# Editing a minibinder against a Bradyrhizobium AAA ATPase domain-containing protein

Target, an AAA ATPase domain-containing protein from Bradyrhizobium: MRIRAVRVQNFRGFEDETVSFGSCTCLVGPNGAGKSTILSALNVFFQEASSATDVATLTAEDFHGGNTDIPVQITVTFGQLSEAAKGALTHYVRHGELVITSVAVFDPQTAKAPVIQWGERLVFKQFAPFFEDDKNKATVEPLRARFFEITKGLSDFPDIGKKPTKAAMVDALRSYEEARPEICETQRSSDHFYGVGKSWTGW

Starting binder: DDDDDDDDDDDERRSRRAMLALIPLLREEFKEQVQKILRNIIADDDGGGDDDDDFEEFQEYLQRAAQRALASLEEEIANQ

Modelled complex:
Amino acid sequence: MRIRAVRVQNFRGFEDETVSFGSCTCLVGPNGAGKSTILSALNVFFQEASSATDVATLTAEDFHGGNTDIPVQITVTFGQLSEAAKGALTHYVRHGELVITSVAVFDPQTAKAPVIQWGERLVFKQFAPFFEDDKNKATVEPLRARFFEITKGLSDFPDIGKKPTKAAMVDALRSYEEARPEICETQRSSDHFYGVGKSWTGW
Amino acid sequence: DDDDDDDDDDDERRSRRAMLALIPLLREEFKEQVQKILRNIIADDDGGGDDDDDFEEFQEYLQRAAQRALASLEEEIANQ
């Protein structure tokens, strides 16, 4: 596993900057001032908070230009995952990448912005109604109706028969997304991640 | 007859458990190293010279820490 990129939004000197990590990455871009900011962003991303369930807390000084109306976001993209890791993280890994974002939303009442981490993944938004129906525990016949509705206009979508299983429908939808990153957009995970402060680890 | 299979929900649940194990492993590997490197690199932030070498060293630490965190996760998975 390797870090491919770090995106830093609304954090100190950065309004919205992405740094690619390669064999010869330079942070000093045209503006010449990025190293301390990117390193501070990574410290926020990887830092344990003051308690077992917390992540770092930011203040108004950490927001770009003091603009506390926009969240701070620090996104790390991991690539070069092993086949075992892709299997273990199959719900979050898309196009060989694992994407995690630390988000800090300013609370005017406390004058603080607690940092919370989320998973990000590329999905095709047109397929969202199927997965929403499944989350709401629709049975297989309503799922089939939705599946054919959302795939009808896609001339390159594979024919999987008239009565596909739920597993076959999910696989076809996810495989279609996997082959076509250019039509996908970022979907944030429905629940956040905590570090050591979780009540359980592993399986 | 096909309505009892929740394979996508099982994948999500397993993947979320793997993420919840990976996040603290990443933080464990990076916690002291990131703070140590930041103190050294920020102190040398004079706009020049050998700062690129320090950042390349920092990148190598990050990449090795990411590899170790993943290896630890894979070991936990294999032991279940």

Read every binding effect here as a prediction, since structures and outcomes alike are computed rather than measured.

## Round 1: valine in place of Leu38, leucine in place of Glu56

The starting binder is the first reference. Its Leu38, in the first helix, packs against target Leu39 and Asn43, while Glu56, in the second, makes no lasting contact.

The variant shows essentially unchanged predicted binding, so the reference stays. Val38 only grazes target Leu39, and Leu56 remains off the interface, suggesting that leucine's full reach is dispensable at 38.

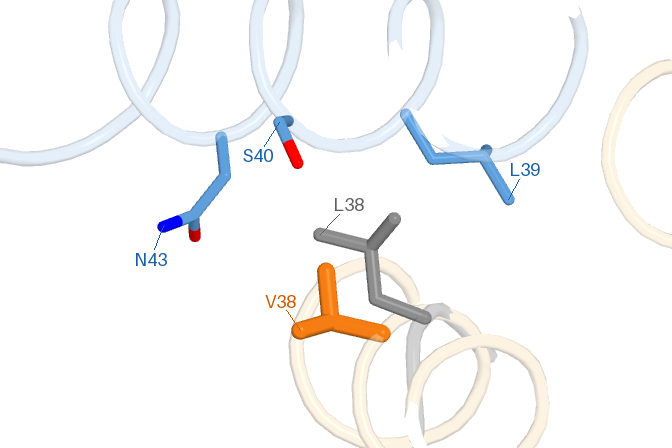
Valine in place of Leu38 near target Leu39, Ser40 and Asn43, with the old side chain gray, the new one orange and target residues blue. Here and below, any dashes link polar atoms that lie close in one sampled model; the text follows the consensus of the predictions, so the two can differ.

## Round 2: glycine in place of Asp52, isoleucine in place of Leu62

Let's talk about two edits in the binder's second helix. Asp52 forms a salt bridge with target Lys35, and Leu62 rests on target Ile3 and Phe21.

The pair is predicted to hurt binding and is dropped. Gly52 loses the bridge, and Ile62 touches only target Ile3. Either loss could matter, as could glycine's tendency to loosen a helix.

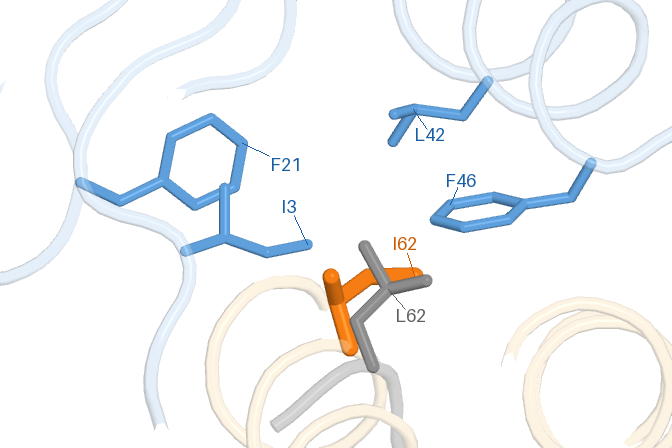
Isoleucine in place of Leu62, with target Ile3, Phe21, Leu42 and Phe46.

## Round 3: valine in place of both Ile23 and Leu70

Binder Ile23, in the first helix, meets target Phe193. Leu70, in the second, lies against target Met1 and Ala85.

Predicted outcome: a large loss of affinity, and the reference stands. The variant has no reliable bound structure. Shortening two hydrophobic side chains may leave gaps, but their effects cannot be separated.

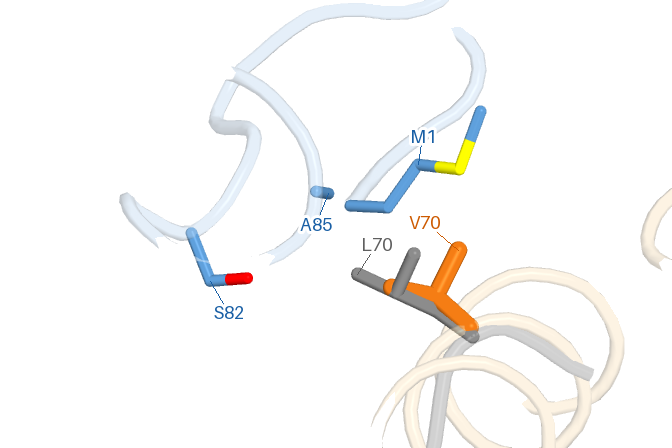
Valine in place of Leu70, with target Met1, Ser82 and Ala85.

## Round 4: lysine in place of Glu12, tryptophan in place of Met19, leucine in place of Asp52

In the binder's first helix, Glu12 touches target His91, and Met19 nestles among target Leu89, Tyr92, Leu98, Ile100 and Phe193. Binder Asp52 pairs with target Lys35.

This variant shows poorer predicted binding and is set aside. Lys12 adds a salt bridge to target Asp191, while Leu52 loses contact. Trp19 reaches target Phe45, Phe78 and Gln117 but leaves Leu89 and Tyr92, and the binder shifts. The rigid ring may fit less well than flexible methionine, or the missing charge at 52 may be responsible.

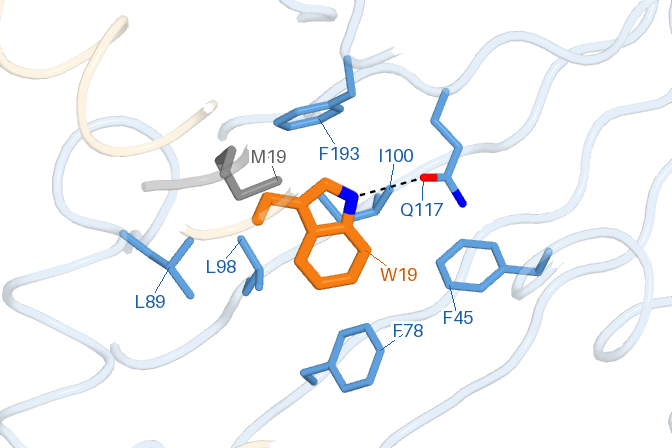
Tryptophan in place of Met19, with target residues including Phe45, Phe78, Leu98, Ile100 and Phe193.

## Round 5: histidine in place of Arg16, isoleucine in place of Ala18, aspartate in place of Ile77

Consider binder Arg16, which touches target Tyr92 and Asp191, hydrogen-bonds to the His192 backbone and sits near the like-charged Lys198. Binder Ala18 lies against target Ala88 and Leu89, and Ile77, late in the second helix, also meets that Ala88.

Together the edits are predicted to hurt binding severely, and none is kept. No dependable pose emerges. Crowding at 18, or a charge against a nonpolar surface at 77, could be the cause.

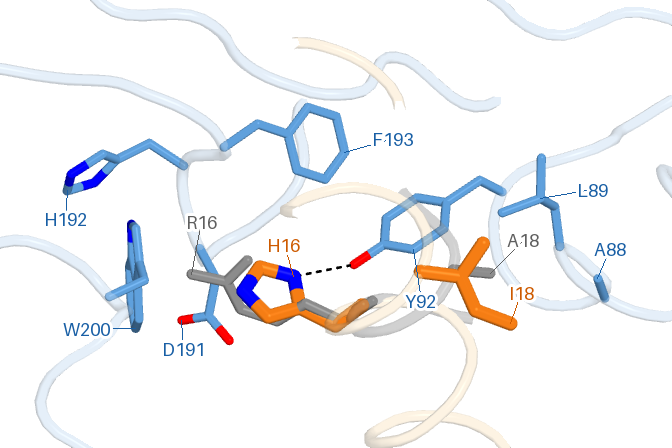
Histidine in place of Arg16 and isoleucine in place of Ala18, with target residues including Ala88, Leu89, Asp191 and His192.

## Round 6: lysine in place of Glu12, alanine in place of Leu38, tryptophan in place of Ile41

All three sit in the binder's first helix. Glu12 touches target His91, Leu38 meets target Leu39 and Asn43, and Ile41 shares that Leu39.

Predicted outcome: a gain of affinity, making this the new reference. Lys12 still touches target His91, and Ala38 keeps Leu39. Trp41 lies against target Lys35 and Ile38, with a backbone hydrogen bond to Lys35. As the binder shifts, its Gln35 hydrogen-bonds to target Asn43 and its Asp51 forms a salt bridge with target Lys35. A broad ring suits lysine's long hydrocarbon stem, and alanine may make room for the shift, but no edit can take sole credit.

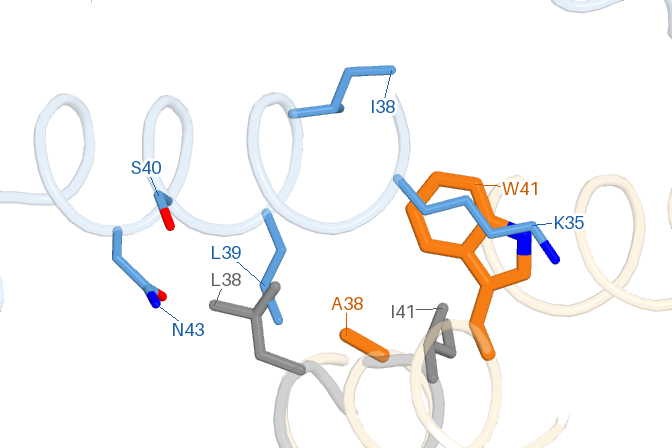
Tryptophan in place of Ile41 and alanine in place of Leu38, with target Lys35, Ile38, Leu39, Ser40 and Asn43.

## Round 7: glutamate in place of Arg16, methionine in place of Leu20, tyrosine in place of Trp41

Binder Arg16 contacts target Asp191 and the His192 backbone, and Leu20 packs against target Phe193 and Trp200. Binder Trp41 covers target Lys35 and Ile38.

The variant shows weaker predicted binding, so the reference holds. Glu16 touches only target Tyr92, Met20 merely brushes leucine's former partners, and Tyr41 meets target Lys35 and Leu39 without the backbone bond. An acid near target Asp191 is plausibly unfavorable, though all three edits give something up.

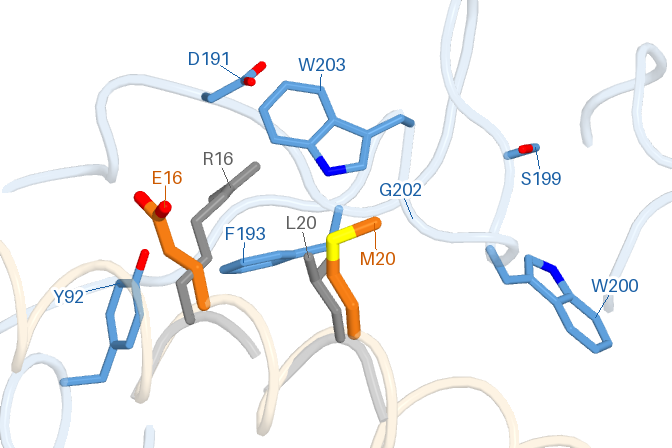
Glutamate in place of Arg16 and methionine in place of Leu20, with target residues including Tyr92, Asp191, Phe193 and Trp200.

## Round 8: histidine in place of Arg16, asparagine in place of Gln59

Let's look at binder Arg16, which meets the target loop at Asp191 and His192, and Gln59, which lies against target Phe21 from the second helix.

The pair is predicted to help binding and becomes the reference. His16 keeps both loop contacts and adds target Phe193, while Asn59 stays on Phe21. Elsewhere, binder Asp54 gains a salt bridge to target Lys35. A compact ring that can hydrogen-bond may suit this loop, although Asn59 could contribute too. Round 5's loss therefore more likely stems from its other edits or its different background.

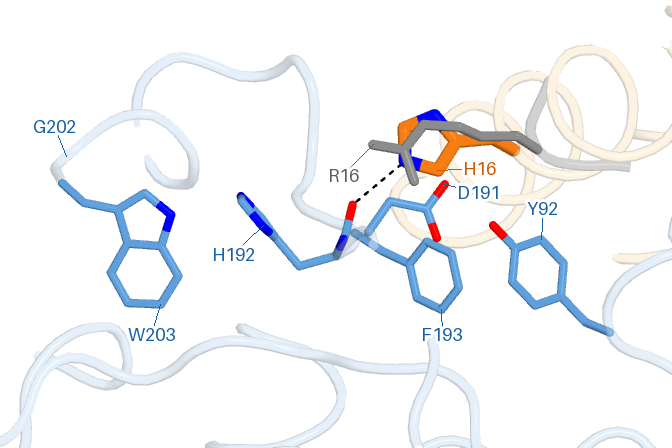
Histidine in place of Arg16, with target residues including Tyr92, Asp191, His192 and Phe193.

## Round 9: asparagine in place of Met19, valine in place of Phe55, histidine in place of Gln67

Binder Met19 fills the hydrophobic pocket around target Leu98 and Ile100. In the second helix, Phe55 covers target Val19 and Phe21, while Gln67 only skims target Met1.

Predicted outcome: a steep loss of affinity, and the edits are discarded. The binder cannot be placed with confidence. A polar amide in the pocket and a smaller side chain at 55 probably both sacrifice hydrophobic packing.

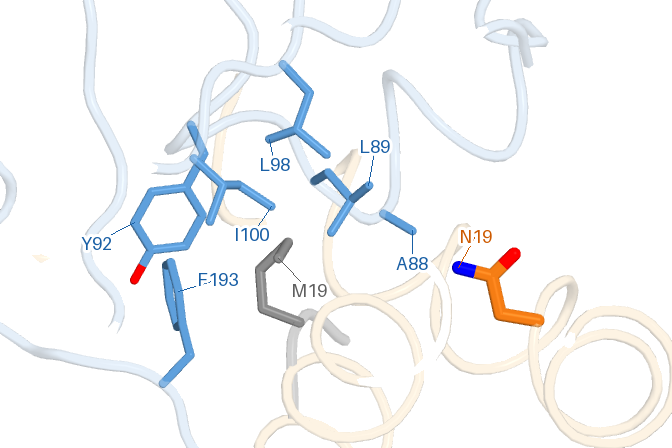
Asparagine in place of Met19, laid onto the reference pose, with target residues including Leu89, Tyr92, Leu98, Ile100 and Phe193.

## Round 10: phenylalanine in place of His16, lysine in place of Arg27, arginine in place of Phe55

Binder His16 hydrogen-bonds to the target His192 backbone. Arg27, midway along the first helix, rests on target Phe46 and Gln47, and Phe55 on target Val19 and Phe21.

This variant shows far poorer predicted binding and is not kept. Its pose is too uncertain to read contacts from. Phenylalanine lacks histidine's hydrogen-bonding atoms, and arginine brings charge to a nonpolar patch, so either may contribute.

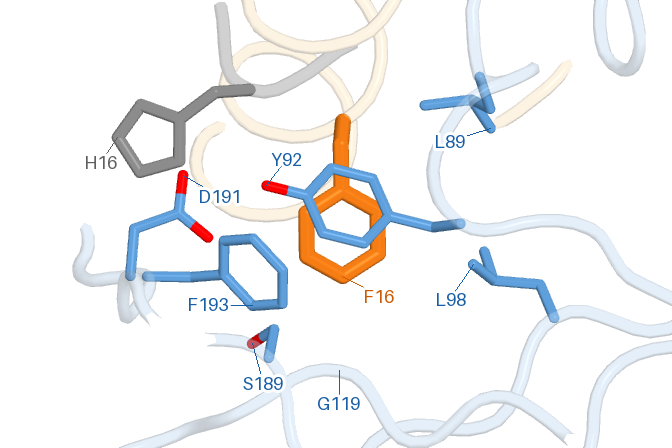
Phenylalanine in place of His16, laid onto the reference pose, with target residues including Tyr92, Asp191 and Phe193.

## Round 11: glutamate in place of Asp11, phenylalanine in place of Trp41, isoleucine in place of Ser72

Now take binder Asp11, which touches target Thr90, and Trp41, which lies along target Lys35. Ser72, in the second helix, has no stable target partner.

The edits are predicted to hurt binding badly, leaving the reference in place. Glu11 adds a hydrogen bond to target Thr90, and Ile72 stays clear of the target. Phe41 hardly reaches target Lys35, and binder Gln35 loses its bond to target Asn43. The smaller ring is a plausible cause, consistent with round 7.

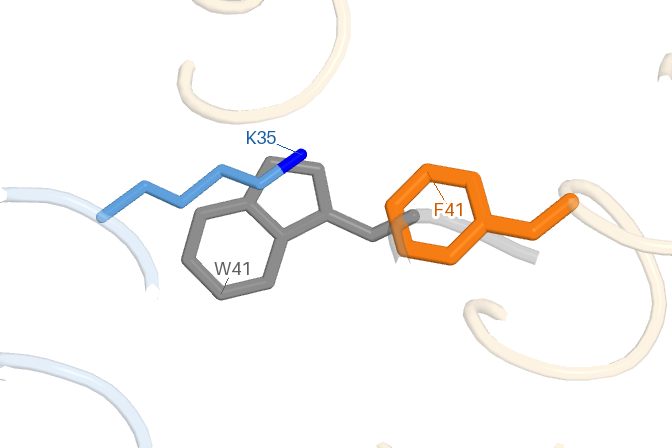
Phenylalanine in place of Trp41 beside target Lys35, with the old binder laid onto the new pose.

## Round 12: isoleucine in place of His16, glycine in place of Met19, tryptophan in place of Phe55

Binder His16 contacts target Asp191, His192 and Phe193. Met19 occupies the neighboring pocket, and Phe55 covers target Val19 and Phe21.

Predicted outcome: a large loss of affinity, so nothing carries forward. Ile16 loses contact, Gly19 only grazes target Ala88 and Leu89, and Trp55 trades target Phe21 for Lys35 and Ile38 as the binder shifts. Emptying the pocket and releasing the loop probably outweigh the new contacts.

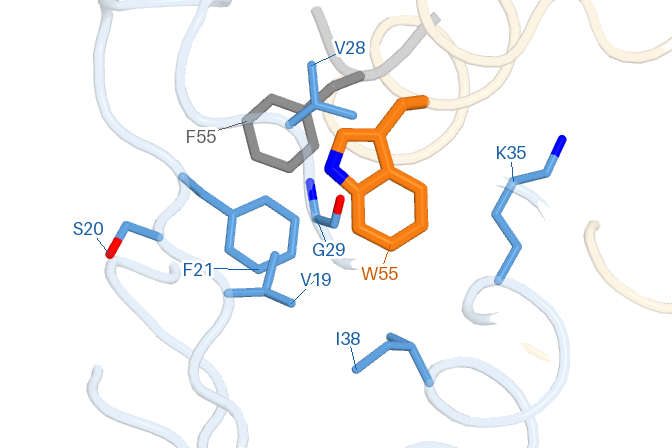
Tryptophan in place of Phe55, with target residues including Val19, Phe21, Lys35 and Ile38.

## Round 13: glutamine in place of Trp41, tyrosine in place of Ile42

At the end of the binder's first helix, Trp41 packs against target Lys35 and Ile42 against target Ser36.

The variant shows much weaker predicted binding and is dropped. Neither new side chain holds a contact, and distant binder Ile23 loses target Phe193. This end may help seat the whole helix.

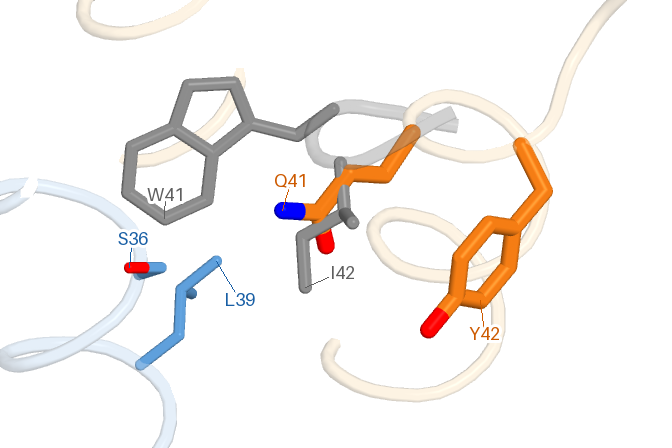
Tyrosine in place of Ile42 and glutamine in place of Trp41, with target Ser36 and Leu39 and the old binder laid onto the new pose.

## Round 14: asparagine in place of Arg27, lysine in place of Gln67

Let's turn to binder Arg27, which lies on target Phe46 and Gln47, and Gln67, at the fringe of target Met1.

The pair is predicted to hurt binding greatly, and the reference remains. Asn27 scarcely reaches target Phe46, and Lys67 finds no partner. The binder shifts, and its Asp54 loses the bridge to target Lys35. Arginine's length and flat tip may suit target Phe46, which would also fit round 10.

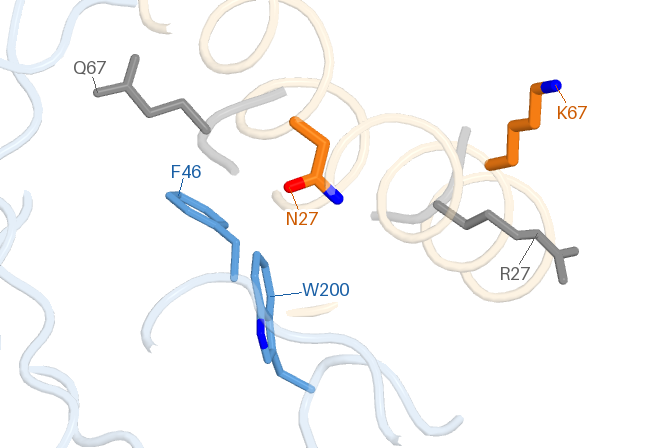
Asparagine in place of Arg27 and lysine in place of Gln67, with target Phe46 and Trp200 and the old binder laid onto the new pose.

## Round 15: glutamate in place of Asp3, leucine in place of Ala18

Asp3, in the binder's opening loop, brushes target Lys137. Binder Ala18 sits against target Ala88 and Leu89.

Predicted outcome: a large loss of affinity, and neither edit stays. No trustworthy complex emerges. Since the edit at 3 is mild and peripheral, crowding at 18 is the likelier cause, as round 5 also suggests.

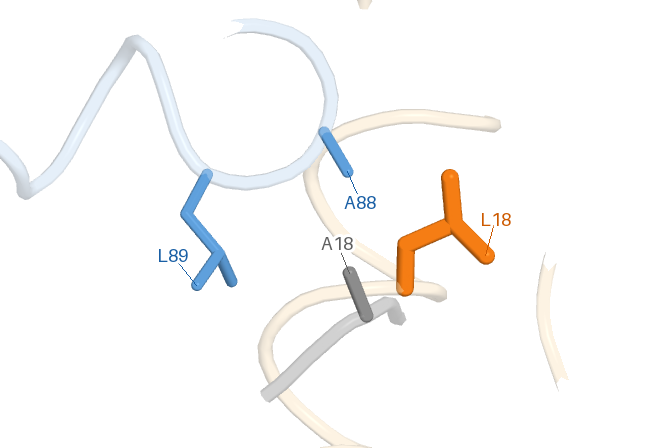
Leucine in place of Ala18, laid onto the reference pose, with target Ala88 and Leu89.

## The final design

The best design is the round 8 reference, carrying Lys12, His16, Ala38, Trp41 and Asn59. It is predicted to bind far better than the start, with a confidently modeled interface.

Final binder: DDDDDDDDDDDKRRSHRAMLALIPLLREEFKEQVQKIARNWIADDDGGGDDDDDFEEFNEYLQRAAQRALASLEEEIANQ

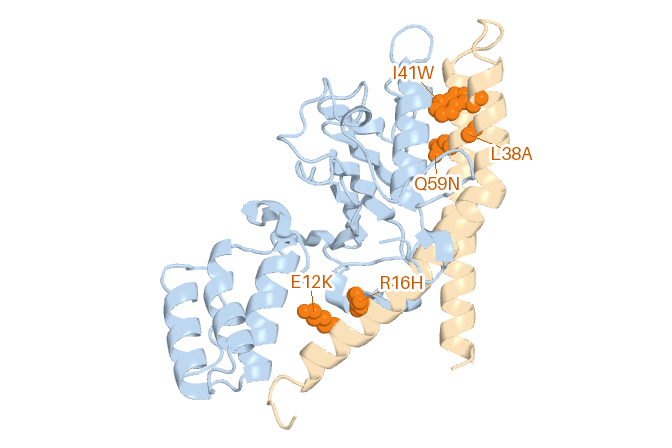
The final complex, with the target pale blue, the binder pale orange and side chains that differ from the start as orange spheres.

## What this target wants from a binder

These preferences are inferred from edits made in groups. Along the binder's first helix, the predictions favor a small residue at 18, a flexible hydrophobic methionine at 19 in the pocket around target Leu98, and histidine at 16 against the target's Asp191 to Phe193 loop. They also favor keeping Leu20 and Ile23 on target Phe193, and Arg27 on target Phe46.

Near target Lys35, the predictions favor tryptophan at binder position 41, alongside alanine at 38 and isoleucine at 42, with acidic side chains at 51, 52 and 54. Further along the second helix, they favor keeping Phe55, Leu62 and Leu70 on the nonpolar surface around target Met1, Ile3, Val19 and Phe21.

They disfavor bulk at binder position 18, an acidic or purely hydrophobic side chain at 16, smaller side chains at 27 or 41, and any of the replacements tried at 19 or 55.